# Side-chain substitutions in a minibinder against a DUF2220 domain

The target is a DUF2220 domain-containing protein from Caedibacter taeniospiralis.

Target sequence: MPQIKQNLQNVFFTENEINFLCFPRLKHSLVIFGAGYGFENLAQITWLHNVNIYYWGDIDSHGFAILDQLRTKLPQVKSLLMDEKTLLSHKEFWGEEPKPEHRVLSRLTNDELDLYQKLTSNVYGKNVRLEQEKVSYTALIGSIKCNALQFIGVILWS

Starting binder sequence: MKKKYYVYIEIGDFEIEIYAKNKKDLLEEVKKKLKDYLKDNPDIYEAIIDIIKFLKLKDLRIIVR

In silico complex, binder last:
Amino acid sequence: MPQIKQNLQNVFFTENEINFLCFPRLKHSLVIFGAGYGFENLAQITWLHNVNIYYWGDIDSHGFAILDQLRTKLPQVKSLLMDEKTLLSHKEFWGEEPKPEHRVLSRLTNDELDLYQKLTSNVYGKNVRLEQEKVSYTALIGSIKCNALQFIGVILWS
Amino acid sequence: MKKKYYVYIEIGDFEIEIYAKNKKDLLEEVKKKLKDYLKDNPDIYEAIIDIIKFLKLKDLRIIVR
């Protein structure tokens, strides 16, 4: 019976303050937002290696570069809403990434790498990007359910 | 002396906001404000302390539950 004890099971890293403030309240979860990238010492936190870790960044070359870098410290990190389905279902919100990254990224899954390569090869158009704050709330809820995460009651937005 | 560090922490309906000039003062204030509140949840207390201690950010925001 897990309802009487709070055990931390999930950690979410988000790169946007709006997504942080609006992030749904999930059982056993910690949501972290910070300006800048100070991930270098995270591997020293032993309990992080025993929890589910999610990263939610922009669907653009820099978002995948950050995901790749985070996995040097925490190899188990899962991306959230950084897939082709999310990109293609939000075409009205596509923008242009101003200075894209072209480095080889070796720590992406096959699907993440395929998307990164399509973005950097302009398959969708020149430097196409989708910023994380433009992703619909419905898509976020769907991704959470697909990962079998549990909400805490009604999500409070106002 | 400039306040270079900021942390915002929300736990359920409880929230704190701390500005400090250095990491040591930031951690002392966080411990002071959270220790009694989280005395029955030591795993959450330790997790927050670890995140602040090892995550090298000047602006850090954390939501629990």

All structures and effects described here come from computation, and none is an experimental measurement.

## Step 1

Problem: The binder's helical Ala47 rests on target Trp47, while its strand residue Arg61 forms a salt bridge with target Glu17 and packs against Phe20 and Phe33. What follows from changing alanine 47 to asparagine and arginine 61 to methionine?

Solution: The modelled interface improves, and this becomes the working design. Asn47 additionally reaches target Leu8. Met61 gives up the salt bridge but lies against the same target residues. A flexible nonpolar chain may suit the phenylalanines, though either substitution could be responsible.

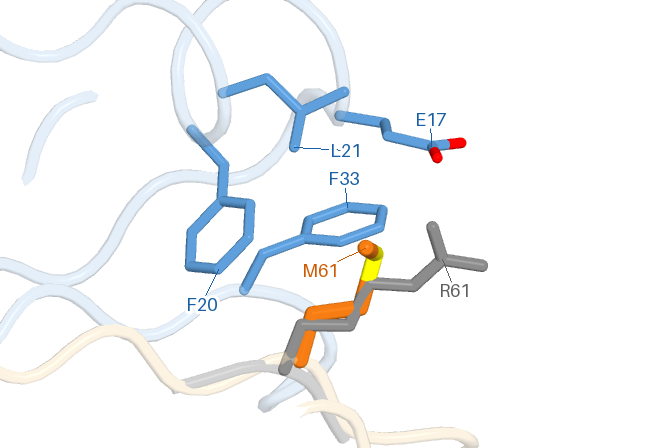
Arginine 61 to methionine beside target Glu17, Phe20 and Phe33, with the old side chain gray, the new one orange and target residues blue. Here and below, any dashes link polar atoms that lie close in one sampled model; the text follows the consensus of the predictions, so the two can differ.

## Step 2

Problem: Binder Asn41 only grazes target Gln3, and binder Ile44 has no stable contact. How do asparagine 41 to glutamate and isoleucine 44 to leucine fare?

Solution: The pair is predicted to be neutral and is not kept. Leu44 meets target Leu8, and Glu41 brushes Lys5 and Gln6, contacts that are probably too peripheral to matter.

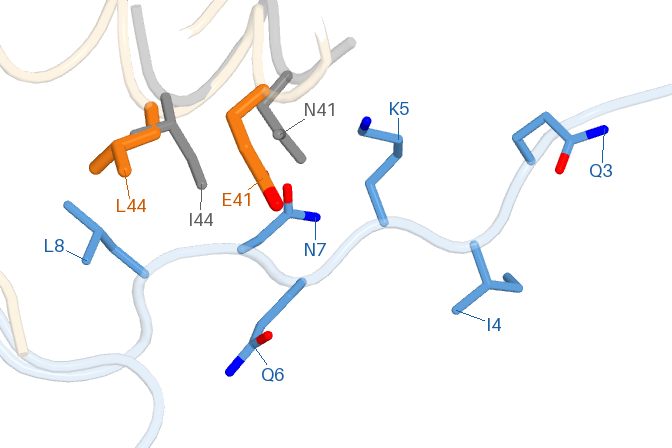
Asparagine 41 to glutamate and isoleucine 44 to leucine, near target residues Gln3 through Leu8.

## Step 3

Problem: In a binder loop, Leu55 packs against target Leu42. What does leucine 55 to isoleucine do?

Solution: The variant ranks about the same, so leucine stays. Ile55 retains target Leu42 and adds Phe39, but exchanging similar hydrocarbon side chains apparently changes little.

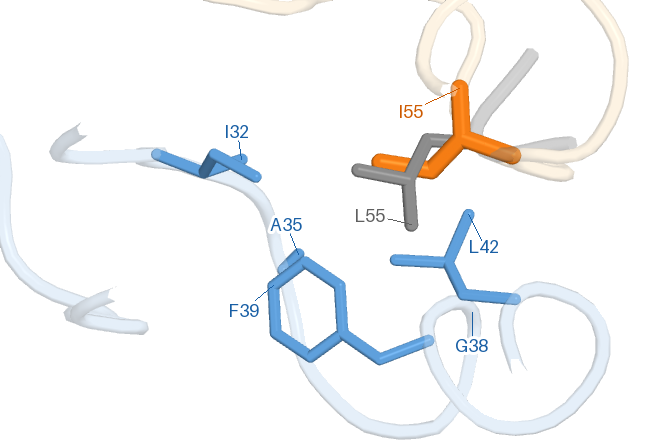
Leucine 55 to isoleucine, with target Phe39 and Leu42.

## Step 4

Problem: Binder Ile44 lacks a steady partner, while Met61 covers target Glu17, Phe20 and Phe33. What is the effect of isoleucine 44 to leucine with methionine 61 to tryptophan?

Solution: The predicted effect is negligible, and neither is retained. Leu44 again meets target Leu8. Trp61 touches the same residues as methionine, suggesting that the extra bulk finds little new surface.

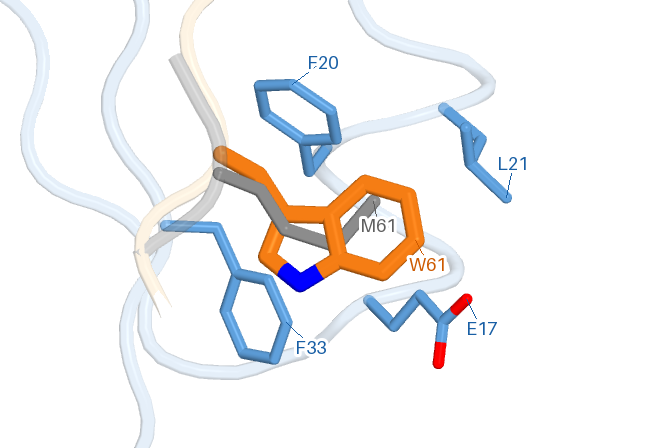
Methionine 61 to tryptophan, with target Glu17, Phe20 and Phe33.

## Step 5

Problem: Binder Ile44 still makes no lasting target contact. How does isoleucine 44 to histidine compare?

Solution: The modelled interface deteriorates, and isoleucine remains. His44 finds no partner either. Contacts shift elsewhere, with binder Ile63 leaving target Phe20 and binder Val64 leaving target Leu30. A polar ring may unsettle helix packing that tolerates leucine, making the effect indirect.

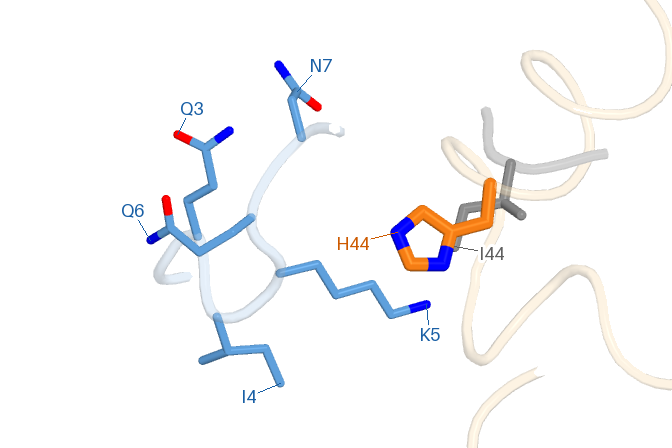
Isoleucine 44 to histidine, near target residues Gln3 through Asn7.

## Step 6

Problem: The binder's loop residue Lys58 skims target Gly36 and Tyr37. What happens with lysine 58 to glutamine?

Solution: This substitution is predicted to be neutral and is set aside. Gln58 makes no steady contact, so the lysine's charge seems to contribute little.

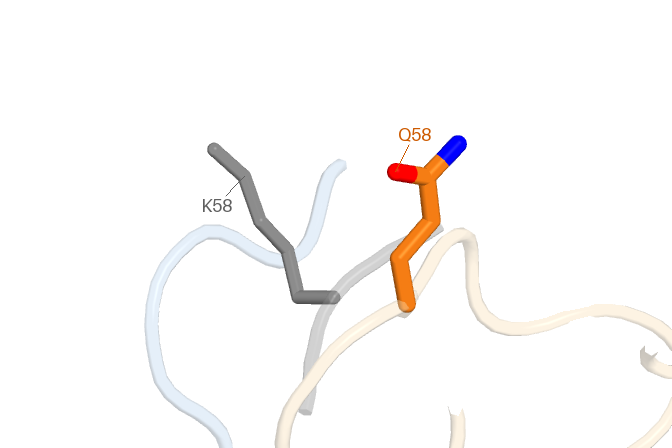
Lysine 58 to glutamine, with the old binder overlaid on the new pose and no target residue near enough to draw.

## Step 7

Problem: The binder's helical Phe54 lies against target Asn41, Gln44 and Ile45, and Lys58 skims Gly36 and Tyr37. What comes of phenylalanine 54 to alanine with lysine 58 to tyrosine?

Solution: The ranking hardly moves, leaving the working design unchanged. Ala54 touches target Asn41, Leu42 and Ile45, while Tyr58 has no stable partner. The ring at 54 may be dispensable, although the paired change leaves this uncertain.

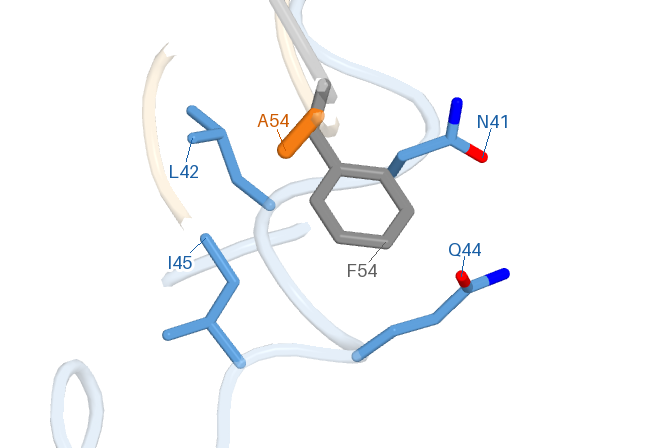
Phenylalanine 54 to alanine, with target Asn41, Leu42, Gln44 and Ile45.

## Step 8

Problem: Binder Ile51 packs against target Ile32 and Trp47, and Asp59 lightly touches Phe33 and Gly34. How do isoleucine 51 to valine and aspartate 59 to leucine perform?

Solution: Together they are predicted to be neutral and are dropped. Val51 keeps both partners, and Leu59 reaches target Ile32. Added packing at one position could be offsetting a smaller side chain at the other.

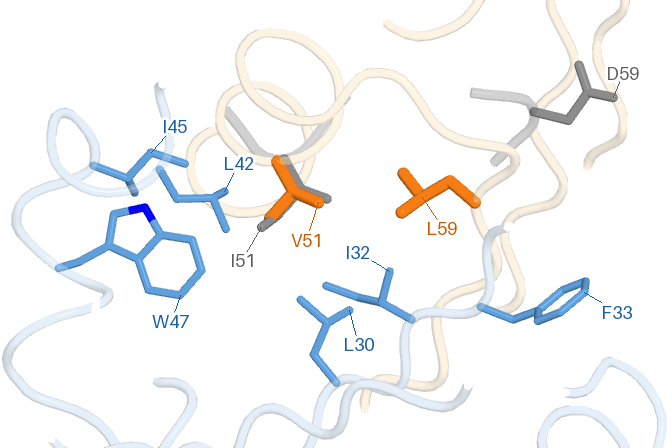
Isoleucine 51 to valine and aspartate 59 to leucine, with target Ile32, Phe33 and Trp47.

## Step 9

Problem: Binder Leu60 makes only glancing contact with target Phe33. What is the result of leucine 60 to histidine?

Solution: The modelled interface is no better or worse, and leucine stays. His60 packs against Phe33, but binder Ile63 and Val64 lose their packing on target Phe20 and Leu30, perhaps cancelling any gain.

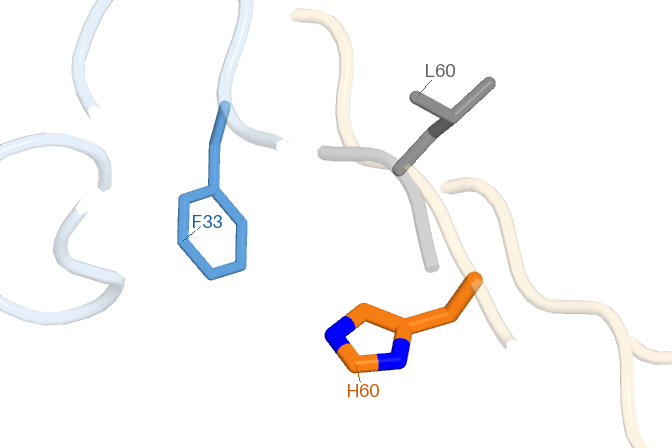
Leucine 60 to histidine beside target Phe33, with the old binder overlaid on the new pose.

## Step 10

Problem: Binder Asn41 grazes target Gln3. The terminal Arg65 lies against target Arg25 and pairs its backbone with Ser29. What follows from asparagine 41 to aspartate and arginine 65 to tyrosine?

Solution: The predicted effect is positive, and both enter the working design. Tyr65 keeps the backbone pairing, hydrogen-bonds to the backbone of target Phe23, and packs against Pro24, Arg25, Ser29 and Val31. Asp41 only brushes target Gln6. Replacing a positive charge beside Arg25 with a ring is the likelier cause, though it is not isolated.

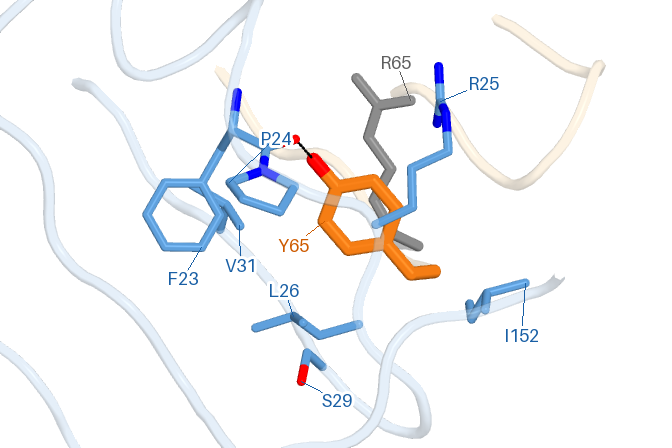
Arginine 65 to tyrosine, with target Phe23, Pro24, Arg25, Ser29 and Val31.

## Step 11

Problem: Binder Lys56 touches target Gly38, and their backbones share a hydrogen bond. What does lysine 56 to asparagine do?

Solution: It ranks about level and is not adopted. Asn56 loses the packing but preserves the hydrogen bond, which needs no particular side chain.

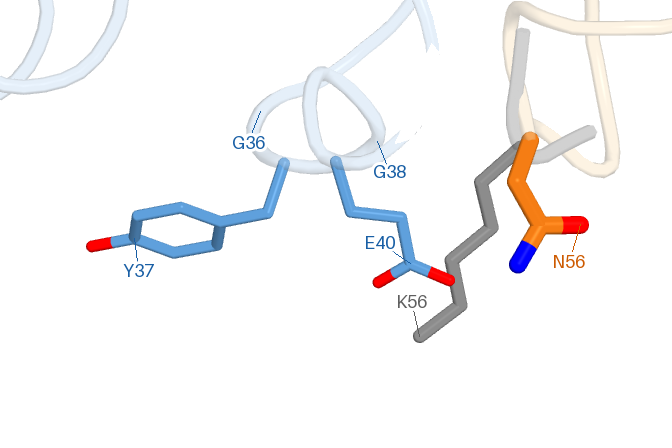
Lysine 56 to asparagine, near target Gly36, Tyr37, Gly38 and Glu40.

## Step 12

Problem: Binder Ile62 packs against target Leu30, while Tyr65 engages Phe23, Pro24, Arg25, Ser29 and Val31. How do isoleucine 62 to phenylalanine and tyrosine 65 to arginine fare?

Solution: The combination is predicted to be deleterious and is discarded. Both new side chains merely graze the target, and backbone hydrogen bonds to target Ser29, Ala35 and Gly38 disappear. The strand probably sits less well, whether from bulk at 62, charge at 65 or both.

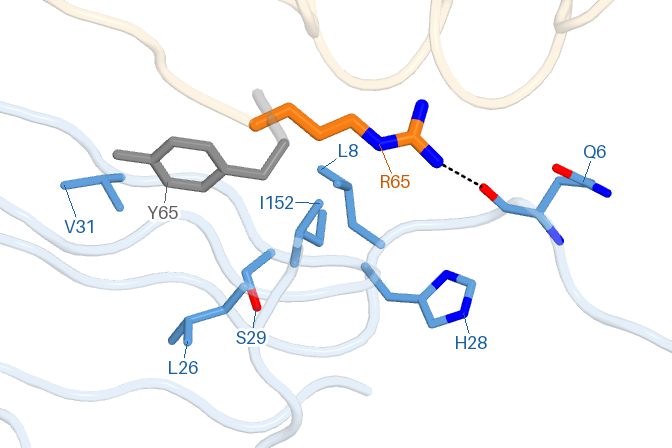
Tyrosine 65 to arginine, near target Leu8, His28, Ser29 and Val31.

## Step 13

Problem: Binder Leu55 now rests on target Tyr37 and Leu42. What is the effect of leucine 55 to tyrosine?

Solution: The variant ranks better and becomes the working design. Tyr55 packs against target Gly34, Gly38 and Phe39 and hydrogen-bonds to the backbone of Ala35, although binder Lys56 loses its bond to Gly38. Glycines leave the backbone exposed, which plausibly suits a flat ring with a hydroxyl, features isoleucine lacks.

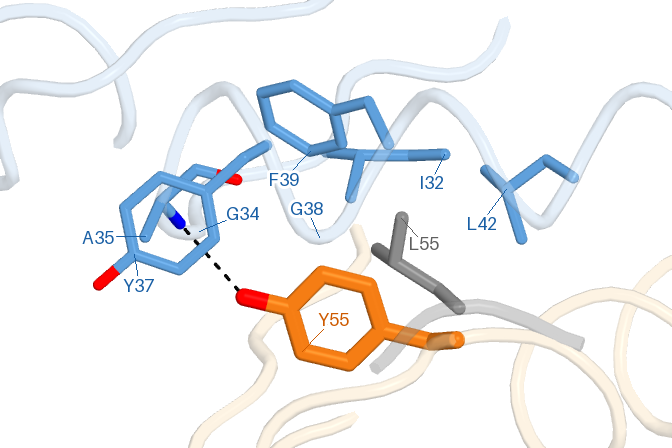
Leucine 55 to tyrosine, with target Gly34, Ala35, Gly38 and Phe39.

## Step 14

Problem: Binder Asp59 just touches target Phe33 and Gly34. What happens with aspartate 59 to asparagine?

Solution: The predicted effect is negative, so aspartate stays. Asn59 makes the same slight contacts, while binder Ile63 loses its packing on target Val31. The contacts offer no clear explanation, and since the earlier leucine variant is tolerated, charge is not evidently required.

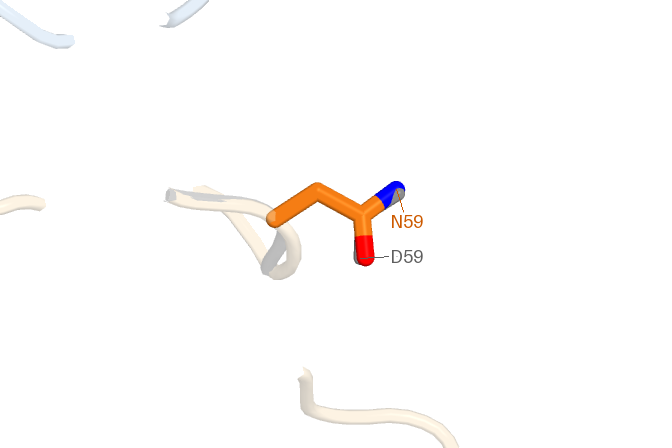
Aspartate 59 to asparagine, with no target residue near enough to draw.

## Step 15

Problem: Tyr8, on the binder's first strand, packs against target Phe20. How does tyrosine 8 to tryptophan compare?

Solution: The modelled interface is essentially unchanged, and tyrosine remains. Trp8 also meets only Phe20, so either ring appears sufficient.

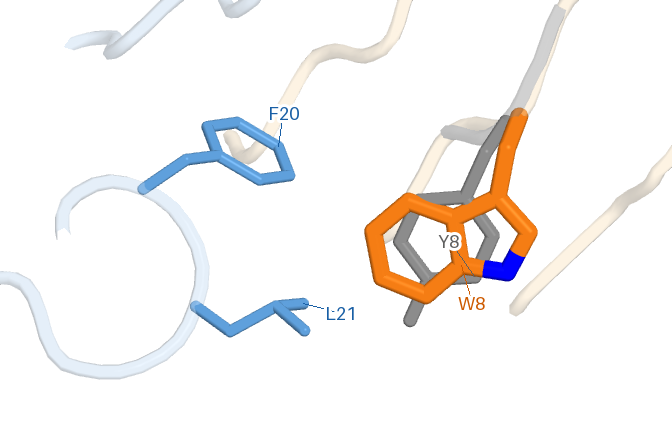
Tyrosine 8 to tryptophan, with target Phe20 and Leu21.

## Step 16

Problem: Binder Ile63 packs against target Phe20 and Val31 and pairs its backbone with Val31. What comes of isoleucine 63 to lysine?

Solution: The substitution is predicted to be beneficial and is carried forward. Lys63 keeps the pairing and the Phe20 contact, and hydrogen-bonds to the backbone of target Phe20, Leu21 and Phe23. Its long chain probably lets the amino group cap the end of that helix. Binder Asp13 also gains a salt bridge with target Arg25.

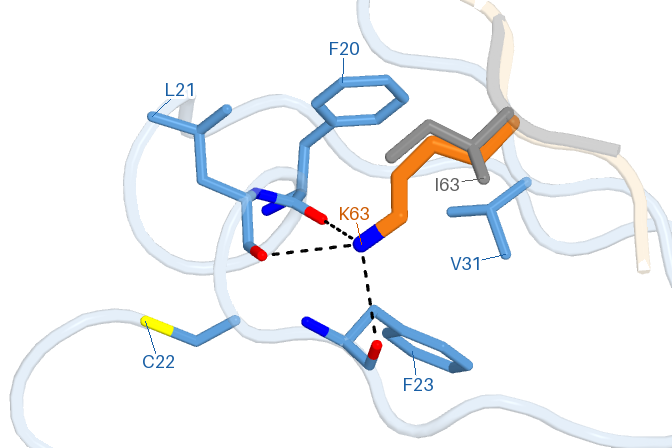
Isoleucine 63 to lysine, with target Phe20, Leu21, Phe23 and Val31.

## Step 17

Problem: Binder Lys63 bonds to the backbone of target Phe20, Leu21 and Phe23, while Tyr65 rests on Arg25 and pairs with Ser29. What follows from lysine 63 to methionine and tyrosine 65 to phenylalanine?

Solution: The pair ranks about the same and is not kept. The capping bonds and binder Asp13's salt bridge vanish, but Met63 packs against target Phe20 and Val31, and Phe65 spreads over Phe23, Pro24, Arg25, Ser29 and Val31. Nonpolar packing may compensate for the lost polar contacts.

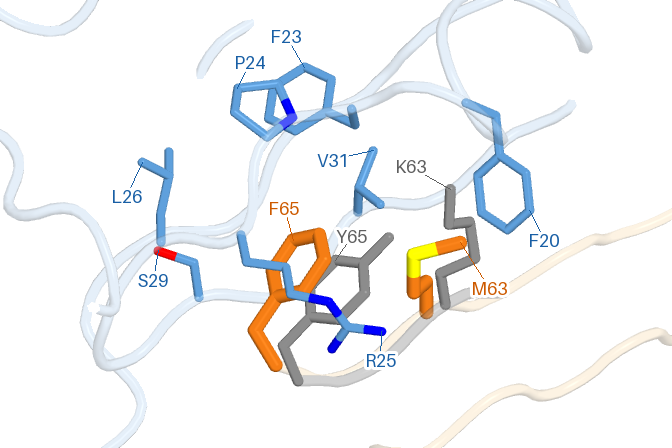
Lysine 63 to methionine and tyrosine 65 to phenylalanine, with target Phe20, Phe23, Pro24, Arg25 and Val31.

## What the predictions favor

The best design, from step 16, carries Asp41, Asn47, Tyr55, Met61, Lys63 and Tyr65. It ranks far better than the start, and its interface is predicted with confidence.

Final binder sequence: MKKKYYVYIEIGDFEIEIYAKNKKDLLEEVKKKLKDYLKDDPDIYENIIDIIKFYKLKDLMIKVY

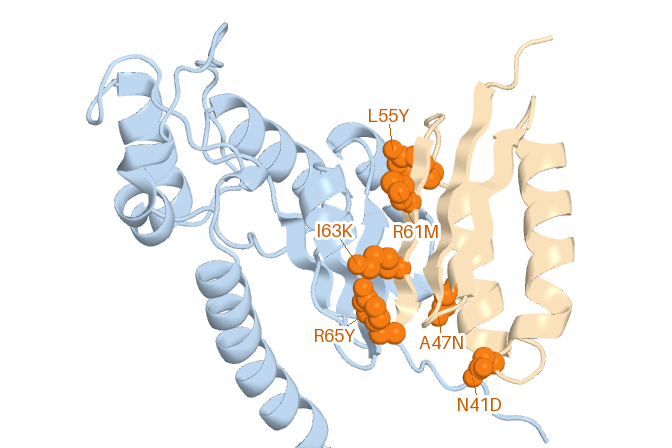
The final complex, with the target pale blue, the binder pale orange and side chains that differ from the start as orange spheres.

The predictions favor a binder strand whose positions 61, 63 and 65 pair through the backbone with target Phe33, Val31 and Ser29. Methionine or tryptophan suits 61, over target Phe20 and Phe33. Position 63 favors lysine reaching the target's helix end, with methionine tolerated alongside Phe65, and 65 favors an aromatic ring beside target Arg25. Aliphatic residues at 62 and 64 cover target Leu30.

Elsewhere, binder Tyr8 meets target Phe20, and helix positions 47, 50 and 51 gather around target Trp47, with Asp50 supplying a hydrogen bond and Ile51 nonpolar packing. Position 55 favors tyrosine against the target's glycine-rich stretch.

The models disfavor histidine at 44, asparagine at 59, and phenylalanine at 62 combined with arginine at 65. Extra bulk at 8 or 61 and the substitutions tried at 56, 58 and 60 bring no predicted gain.